Substitutions in a minibinder against L-threonylcarbamoyladenylate synthase

The target is L-threonylcarbamoyladenylate synthase from Candidatus Pacearchaeota.

Target sequence: MMIKFSEIDSSEKKRIISEMQKGKIFIYPTDTIYGIGCDASNDESVRKIRELKKREKMPFSVIVPSKAWLYENCEINSRSRIFIEKLPGPFTYLFKLRKAGRKKISENLIPGLSTLGIRIPNHPFTEIIAEFGKPFVTTSVNLSGKPFIKKISEIPDEFRKKCIIIDAGQIKGKPSLLIDITGKMPKILKR

Starting binder: MSELKKELFKFFIELLIEMGFEEVSEEEAEEYLKENGFYDFDDDEDGEIKFYEIMFNFIEELLK

Folding the sequences together gives this model.
Amino acid sequence: MMIKFSEIDSSEKKRIISEMQKGKIFIYPTDTIYGIGCDASNDESVRKIRELKKREKMPFSVIVPSKAWLYENCEINSRSRIFIEKLPGPFTYLFKLRKAGRKKISENLIPGLSTLGIRIPNHPFTEIIAEFGKPFVTTSVNLSGKPFIKKISEIPDEFRKKCIIIDAGQIKGKPSLLIDITGKMPKILKR
Amino acid sequence: MSELKKELFKFFIELLIEMGFEEVSEEEAEEYLKENGFYDFDDDEDGEIKFYEIMFNFIEELLK
């Protein structure tokens, strides 16, 4: 199923959120690149994304519905407050999850870990994810070792059969910058 | 420059490069920090926080 982003009205938004609640997998636009994702608490859906991408153990990042989610579910200090204040943006920050926050994330998303890459993209589709109200998986649309897509015509056929596609045309960005803010000093992590 | 300030400046330069602002020289970046009081900050948490605020202000200007 394919939906043009420019044509999403209030009723279509409600249908999209209902499909997110059912654990459906989406290919969707961000301010950086197209993402593939689902409800981050839905273990079956997360496992399906991992199978599609052929990525056995690499942790995935999430989009969170609000800055409030970060304060409620992550370990926060004076440095992380400054970085959070500057969201939305083209950054993925690595946070250490509080115990309660860890329970909201599928084990398959961050296998054996309590740190999570988190972002809030500066894109109108992120507002639909925010209304969904739960963390949403975000990772690049590609098979392992292949380039990420820039437009929907580049989506592999297997992904097309398994995903709801939000078409926003061509996106000429770079992957978000991953910054570890859990230590004494922030550190840029290479992908 | 103190060790803390050296580490903060190194992070700032690396961030600019990774964001694709290679045209910004280290001299330009340092001058911006200097004009915003970087060398006057104490080497403590308050100084570090002020640095991040200035750094993000610079980045926001570049993104406009």

All structures and outcomes here are computed predictions, with no experiment behind them.

The first mutant combines Leu15Met in the binder's first helix with Glu53Arg in its third, and the modelled interface improves. Leu15 packs only against the target's Ile188, whereas the longer, flexible methionine also reaches Leu177 and Ile179, covering more of a hydrophobic strand surface. Arg53 rests on the target's Ile82 as the glutamate does, and the binder's Glu60 now packs against the target's Lys86 as well as pairing with its charge. Methionine's reach is a plausible explanation, though neither substitution is tested alone. This becomes the working design.

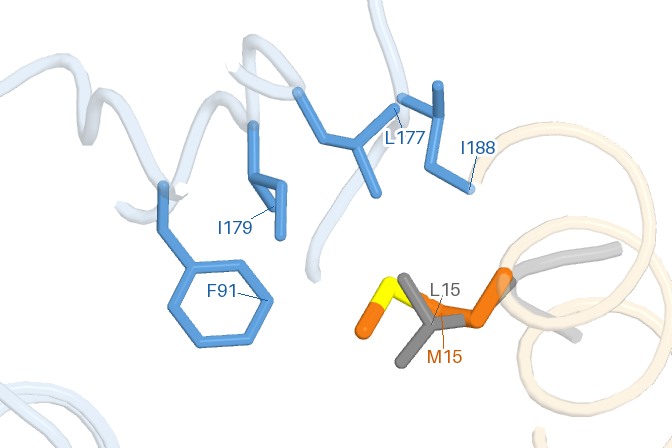
Leu15Met, with the old side chain in gray, the new one in orange, and the target's Phe91, Leu177, Ile179 and Ile188 in blue. Here and below, any dashes link polar atoms that lie close in one sampled model; the text counts only contacts that most of the models share.

Glu7Asp, Phe11Glu and Glu45Lys together are predicted to weaken binding greatly, and are discarded. The mutant cannot be placed reliably on the target. In the working design, Glu7 grazes the target's Met185, Glu45 hydrogen-bonds to its Ser78, and Phe11 lies among its Phe83, Ile179, Pro186 and Ile188. Burying a carboxylate among those nonpolar side chains should be costly, making Phe11Glu the main suspect.

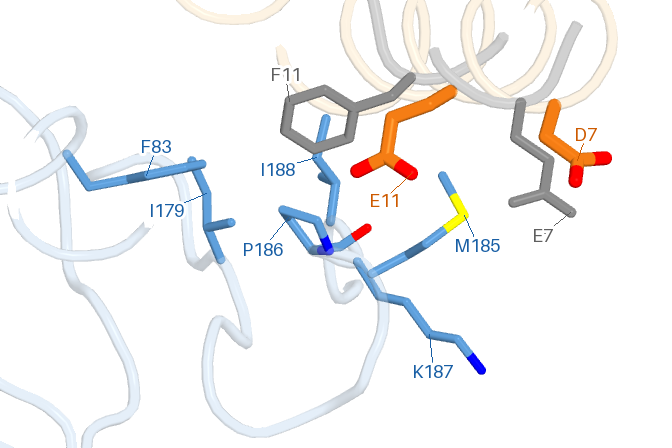
Phe11Glu and Glu7Asp beside the target's Phe83, Ile179, Met185, Pro186, Lys187 and Ile188.

With Glu31Asn in the second helix and Leu62Lys in the third, the modelled interface is essentially unchanged. Neither position makes lasting contact with the target before or after, and the working design stays.

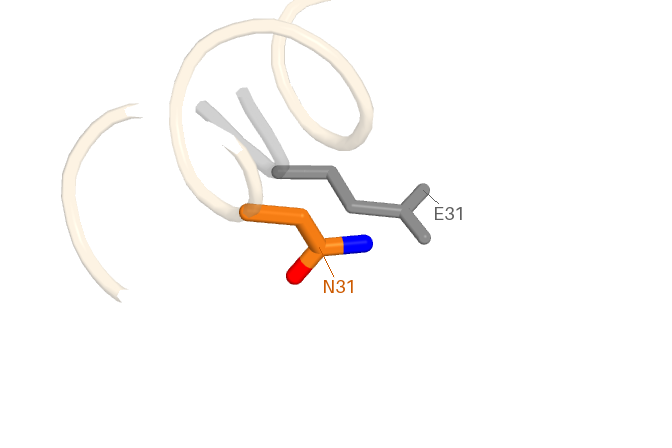
Glu31Asn, with no target residue near enough to draw.

The next mutant carries Phe11Ile, Ile49Val and Phe56Trp, and the modelled interface deteriorates sharply. Ile11 gives up all of the phenylalanine's partners and packs on the target's Met185 instead. On the third helix, Val49 still meets the target's Ser78 and Ile82, and Trp56 keeps its Phe83, Lys86 and Phe91. The clearest loss is thus at position 11, where a short, branched side chain apparently cannot replace the ring, although the other substitutions may contribute. None is kept.

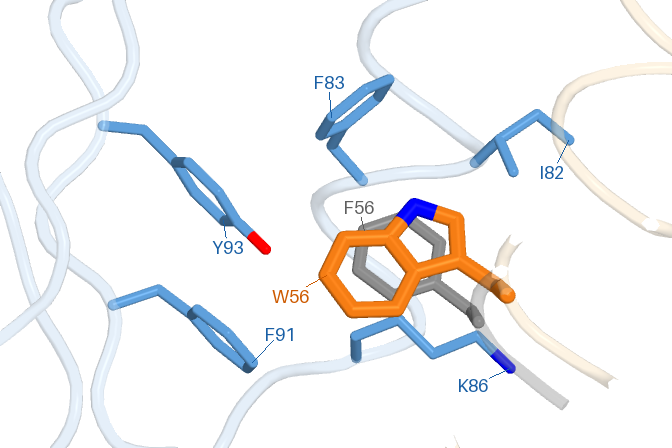
Phe56Trp among the target's Ile82, Phe83, Lys86, Phe91 and Tyr93.

Combining Phe11Met, Glu18Tyr and Glu45Gln is predicted to weaken binding by a wide margin. Met11 holds the target's Pro186 and Ile188 but misses Phe83 and Ile179, and the binder's Met15 loses Ile179 too. Tyr18 trades the glutamate's packing on Ile188 for contact with Ser176, retains Leu177, and hydrogen-bonds to the target backbone at Pro175 and Ser176. Gln45 only brushes Ser78, the glutamate's hydrogen-bond partner. The new backbone bonds seem not to repay these losses, and the mutant is dropped.

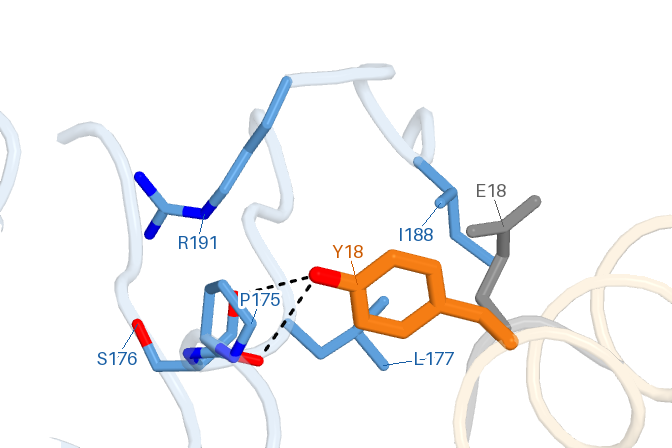
Glu18Tyr near the target's Pro175, Ser176, Leu177, Ile188 and Arg191.

When Phe11Tyr is paired with Phe56Ile, the modelled interface deteriorates severely. No dependable binding mode emerges, so any explanation rests on the old contacts. Tyrosine would bring a hydroxyl into the nonpolar site around position 11, while isoleucine would remove the ring lying against the target's Phe83, Lys86 and Phe91. Either could be responsible, and both phenylalanines stay.

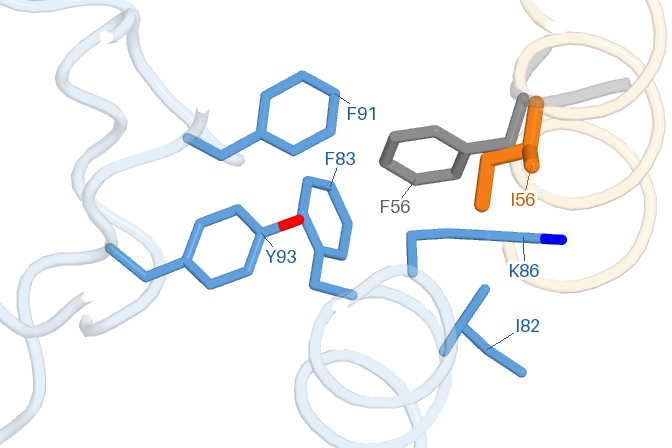
Phe56Ile, laid onto the earlier design's pose, with the target's Ile82, Phe83, Lys86, Phe91 and Tyr93.

Met19Arg, Ile49Leu and Glu60Asp are predicted to strengthen binding. Leu49 keeps the target's Ser78 and Ile82 and adds Arg79, perhaps because branching farther from the backbone fits this helical face better. Arg19 stays against the target's Phe91, a reasonable neighbour for arginine's long stem and flat charged end, but loses the methionine's contact with Leu177. Asp60 preserves the salt bridge to Lys86 without the glutamate's packing, and the binder's Phe56 slips away from Phe91. With contacts both gained and lost, no single substitution can take the credit. All three enter the working design.

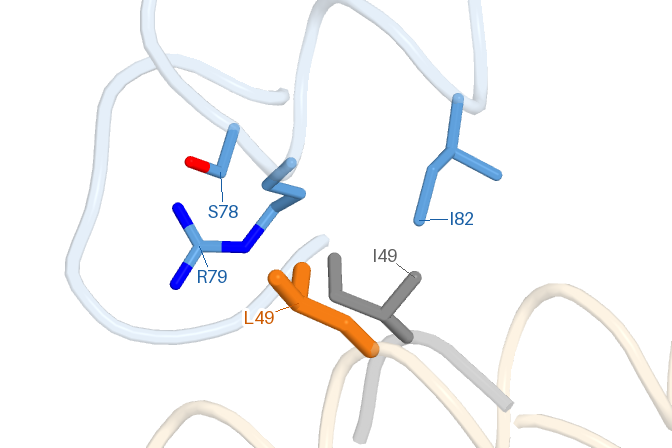
Ile49Leu against the target's Ser78, Arg79 and Ile82.

Leu8His in the first helix and Phe38Trp in a loop leave predicted binding about level. Histidine packs on the target's Met185 just as leucine does, suggesting that this contact tolerates some polarity, and neither ring at position 38 engages the target steadily. They are not retained.

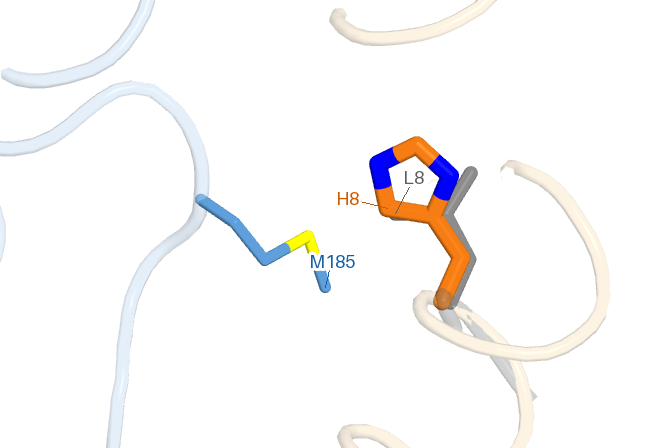
Leu8His beside the target's Met185.

In a mutant with Lys5His, Leu8His and Phe41Ile, the modelled interface deteriorates markedly. His8 again packs on the target's Met185, which the binder's Phe11 now also touches, while positions 5 and 41 have no persistent target partner in either form. These contacts do not explain the drop. Since His8 is tolerated in the previous mutant, suspicion falls on the other substitutions; the loop residue Phe41 might, for instance, support the binder's own fold. The working design stands.

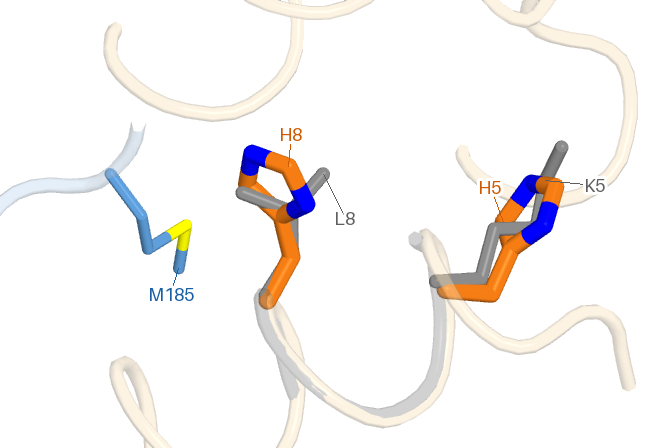
Leu8His and Lys5His, with the target's Met185.

Glu3Lys and Tyr32Phe make no appreciable difference to the modelled interface. The charge reversal in the first helix and the lost hydroxyl in the second both fall outside the contact surface, and neither is adopted.

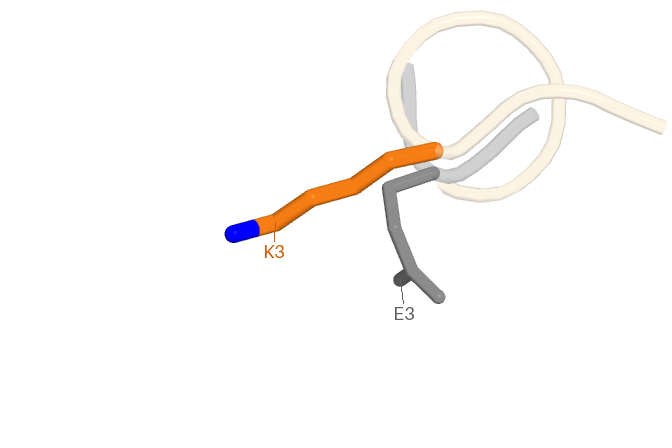
Glu3Lys, with no target residue within drawing range.

With Leu4Phe and Ile17Glu, both in the first helix, predicted binding holds steady. Phe4 merely skims the target's Met185, like the leucine, and position 17 remains without a regular partner. The binder's Met15 loses its packing on the target's Ile188 at no evident cost. Neither substitution is carried forward.

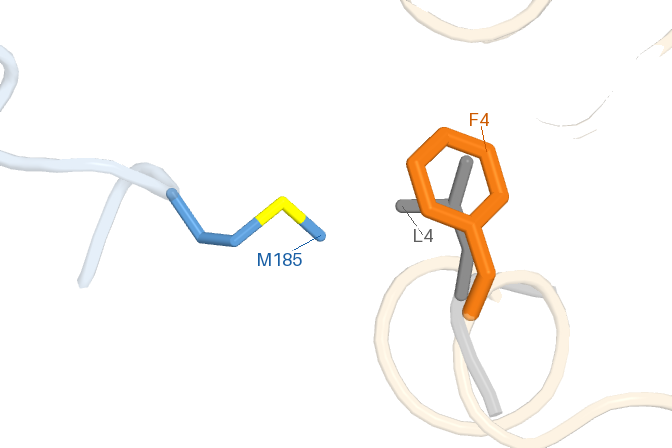
Leu4Phe near the target's Met185.

Leu4Met, Glu48Asp and the reversion Asp60Glu are predicted to weaken binding substantially. Glu48, on the third helix, forms a salt bridge with the target's Arg79, but aspartate, one methylene shorter, hardly reaches it. Met4 loses only a glancing contact with the target's Met185, and Glu60 maintains the bridge to its Lys86. The broken pairing with Arg79 is the likeliest cause, and the mutant is set aside.

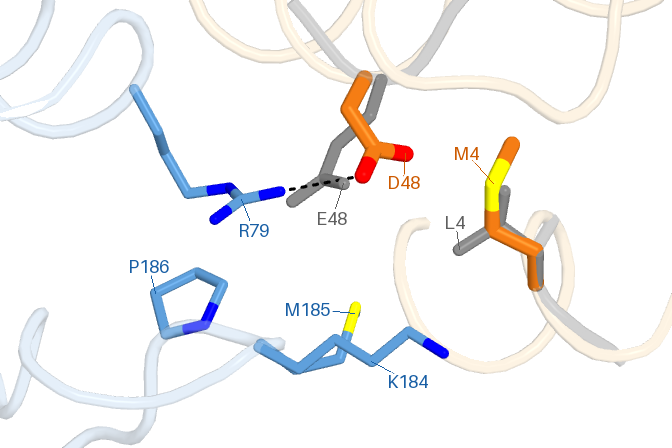
Glu48Asp and Leu4Met, with the target's Arg79, Lys184, Met185 and Pro186.

The modelled interface is much the same with Lys6Arg, Leu8His and Glu22Pro. His8 once more takes over leucine's packing on the target's Met185, while position 6 and the loop position 22 stay uninvolved. The working design is unaltered.

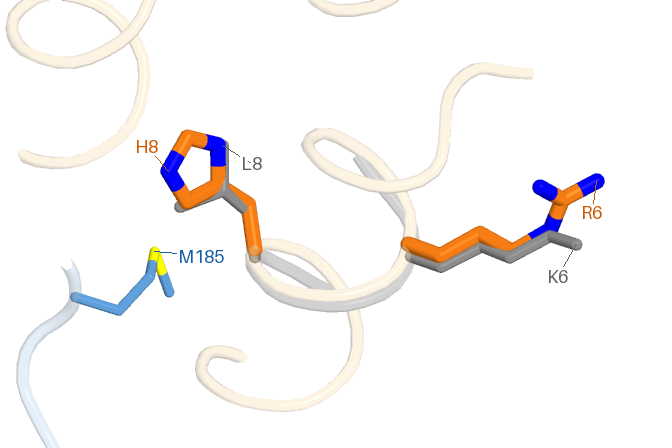
Leu8His and Lys6Arg, with the target's Met185.

Ile54Leu with Leu62Lys has little effect on predicted binding. Both belong to the third helix, but neither old nor new side chains settle against the target, and the pair is left out.

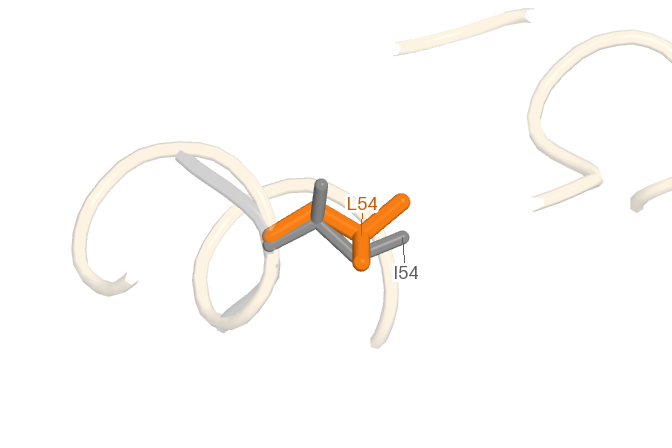
Ile54Leu, with no target residue close enough to show.

With Glu14Val, Tyr52Ile and Arg53His, the modelled interface deteriorates heavily. Tyr52 spans the target's helix, at Arg79, Ile82 and Phe83, and its loop, at Pro186; isoleucine keeps the helix but falls short of the loop. His53 still packs on Ile82 but lacks the salt bridge that Arg53 makes to the target's Glu85 in the working design. Val14 packs more fully on Ile188 than the glutamate, yet the binder's Glu18 loses both Ile188 and its salt bridge to the target's Lys190. Its Glu7 and Phe11 pick up packing on the target's Met185 and Lys187, respectively, which suggests a shifted first helix. The mutant is discarded.

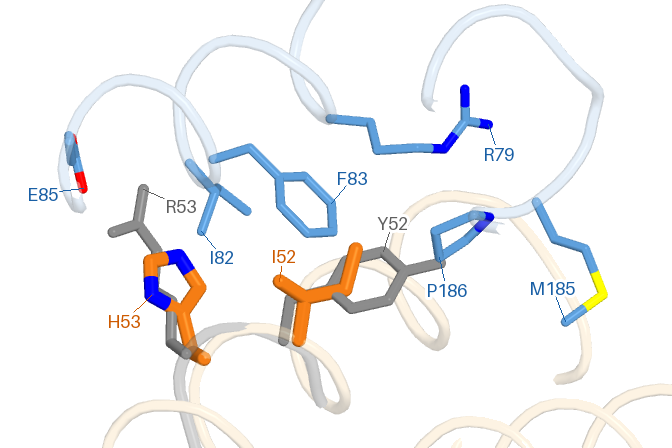
Tyr52Ile and Arg53His among the target's Arg79, Ile82, Phe83, Glu85, Met185 and Pro186.

Leu4Lys and Arg53Lys leave the modelled interface about as good as before, and are not kept. Lys4 brushes the target's Lys184 in addition to the Met185 that leucine grazes. Lys53 packs on the target's Ile82 but does not bridge to Glu85. That bridge therefore looks dispensable, which points to the other changes as the source of the previous mutant's decline.

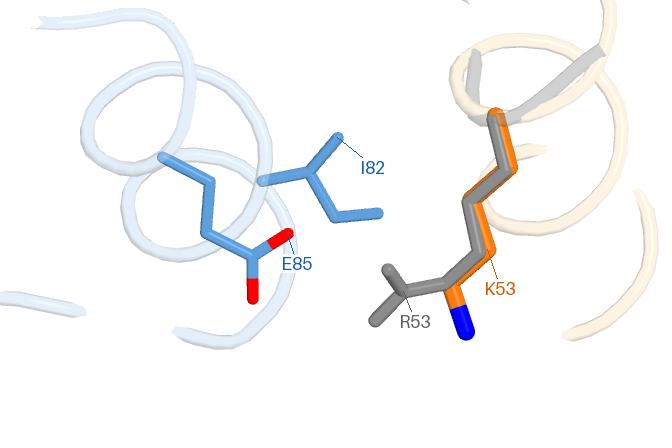
Arg53Lys beside the target's Ile82 and Glu85.

The best design overall carries Leu15Met, Met19Arg, Ile49Leu, Glu53Arg and Glu60Asp. Its interface is modelled with confidence, and it is predicted to bind far better than the starting binder.

Final binder: MSELKKELFKFFIEMLIERGFEEVSEEEAEEYLKENGFYDFDDDEDGELKFYRIMFNFIDELLK

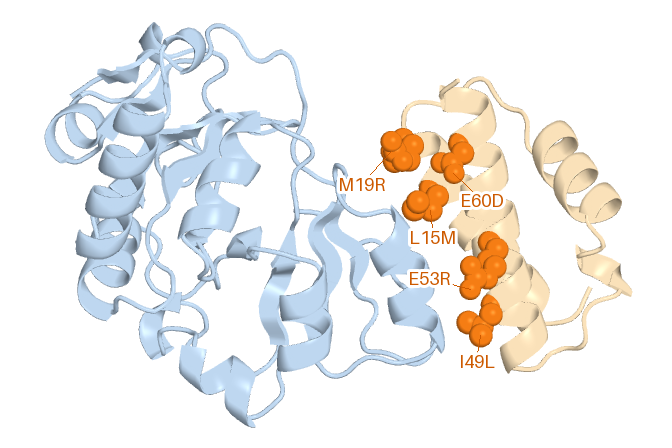
The final complex, with the target pale blue, the binder pale orange, and side chains that differ from the start as orange spheres.

The predictions favor a hydrophobic centre built on the binder's aromatic residues: Phe11 against the target's Phe83, Ile179, Pro186 and Ile188, Tyr52 reaching from its helix to Pro186, and Phe56 against Ile82, Phe83 and Lys86. Every mutant replacing one of these fares much worse, though always alongside other substitutions. Around them, the favored binder has methionine at 15 for the target's Leu177 and Ile188, leucine at 49 for Ser78, Arg79 and Ile82, and long side chains at 19 and 53 to lie on Phe91 and Ile82.

At the rim, the models favor acids facing the target's basic residues: Glu48 for Arg79, Asp60 for Lys86, and Glu18 for Lys190, with a backbone hydrogen bond to Lys174 as well. Binder position 8 accepts leucine or histidine. The predictions argue against polar or smaller side chains at 11, shortening 48, and removing the rings at 52 or 56, and they suggest caution at Lys5 and Phe41, although neither steadily touches the target.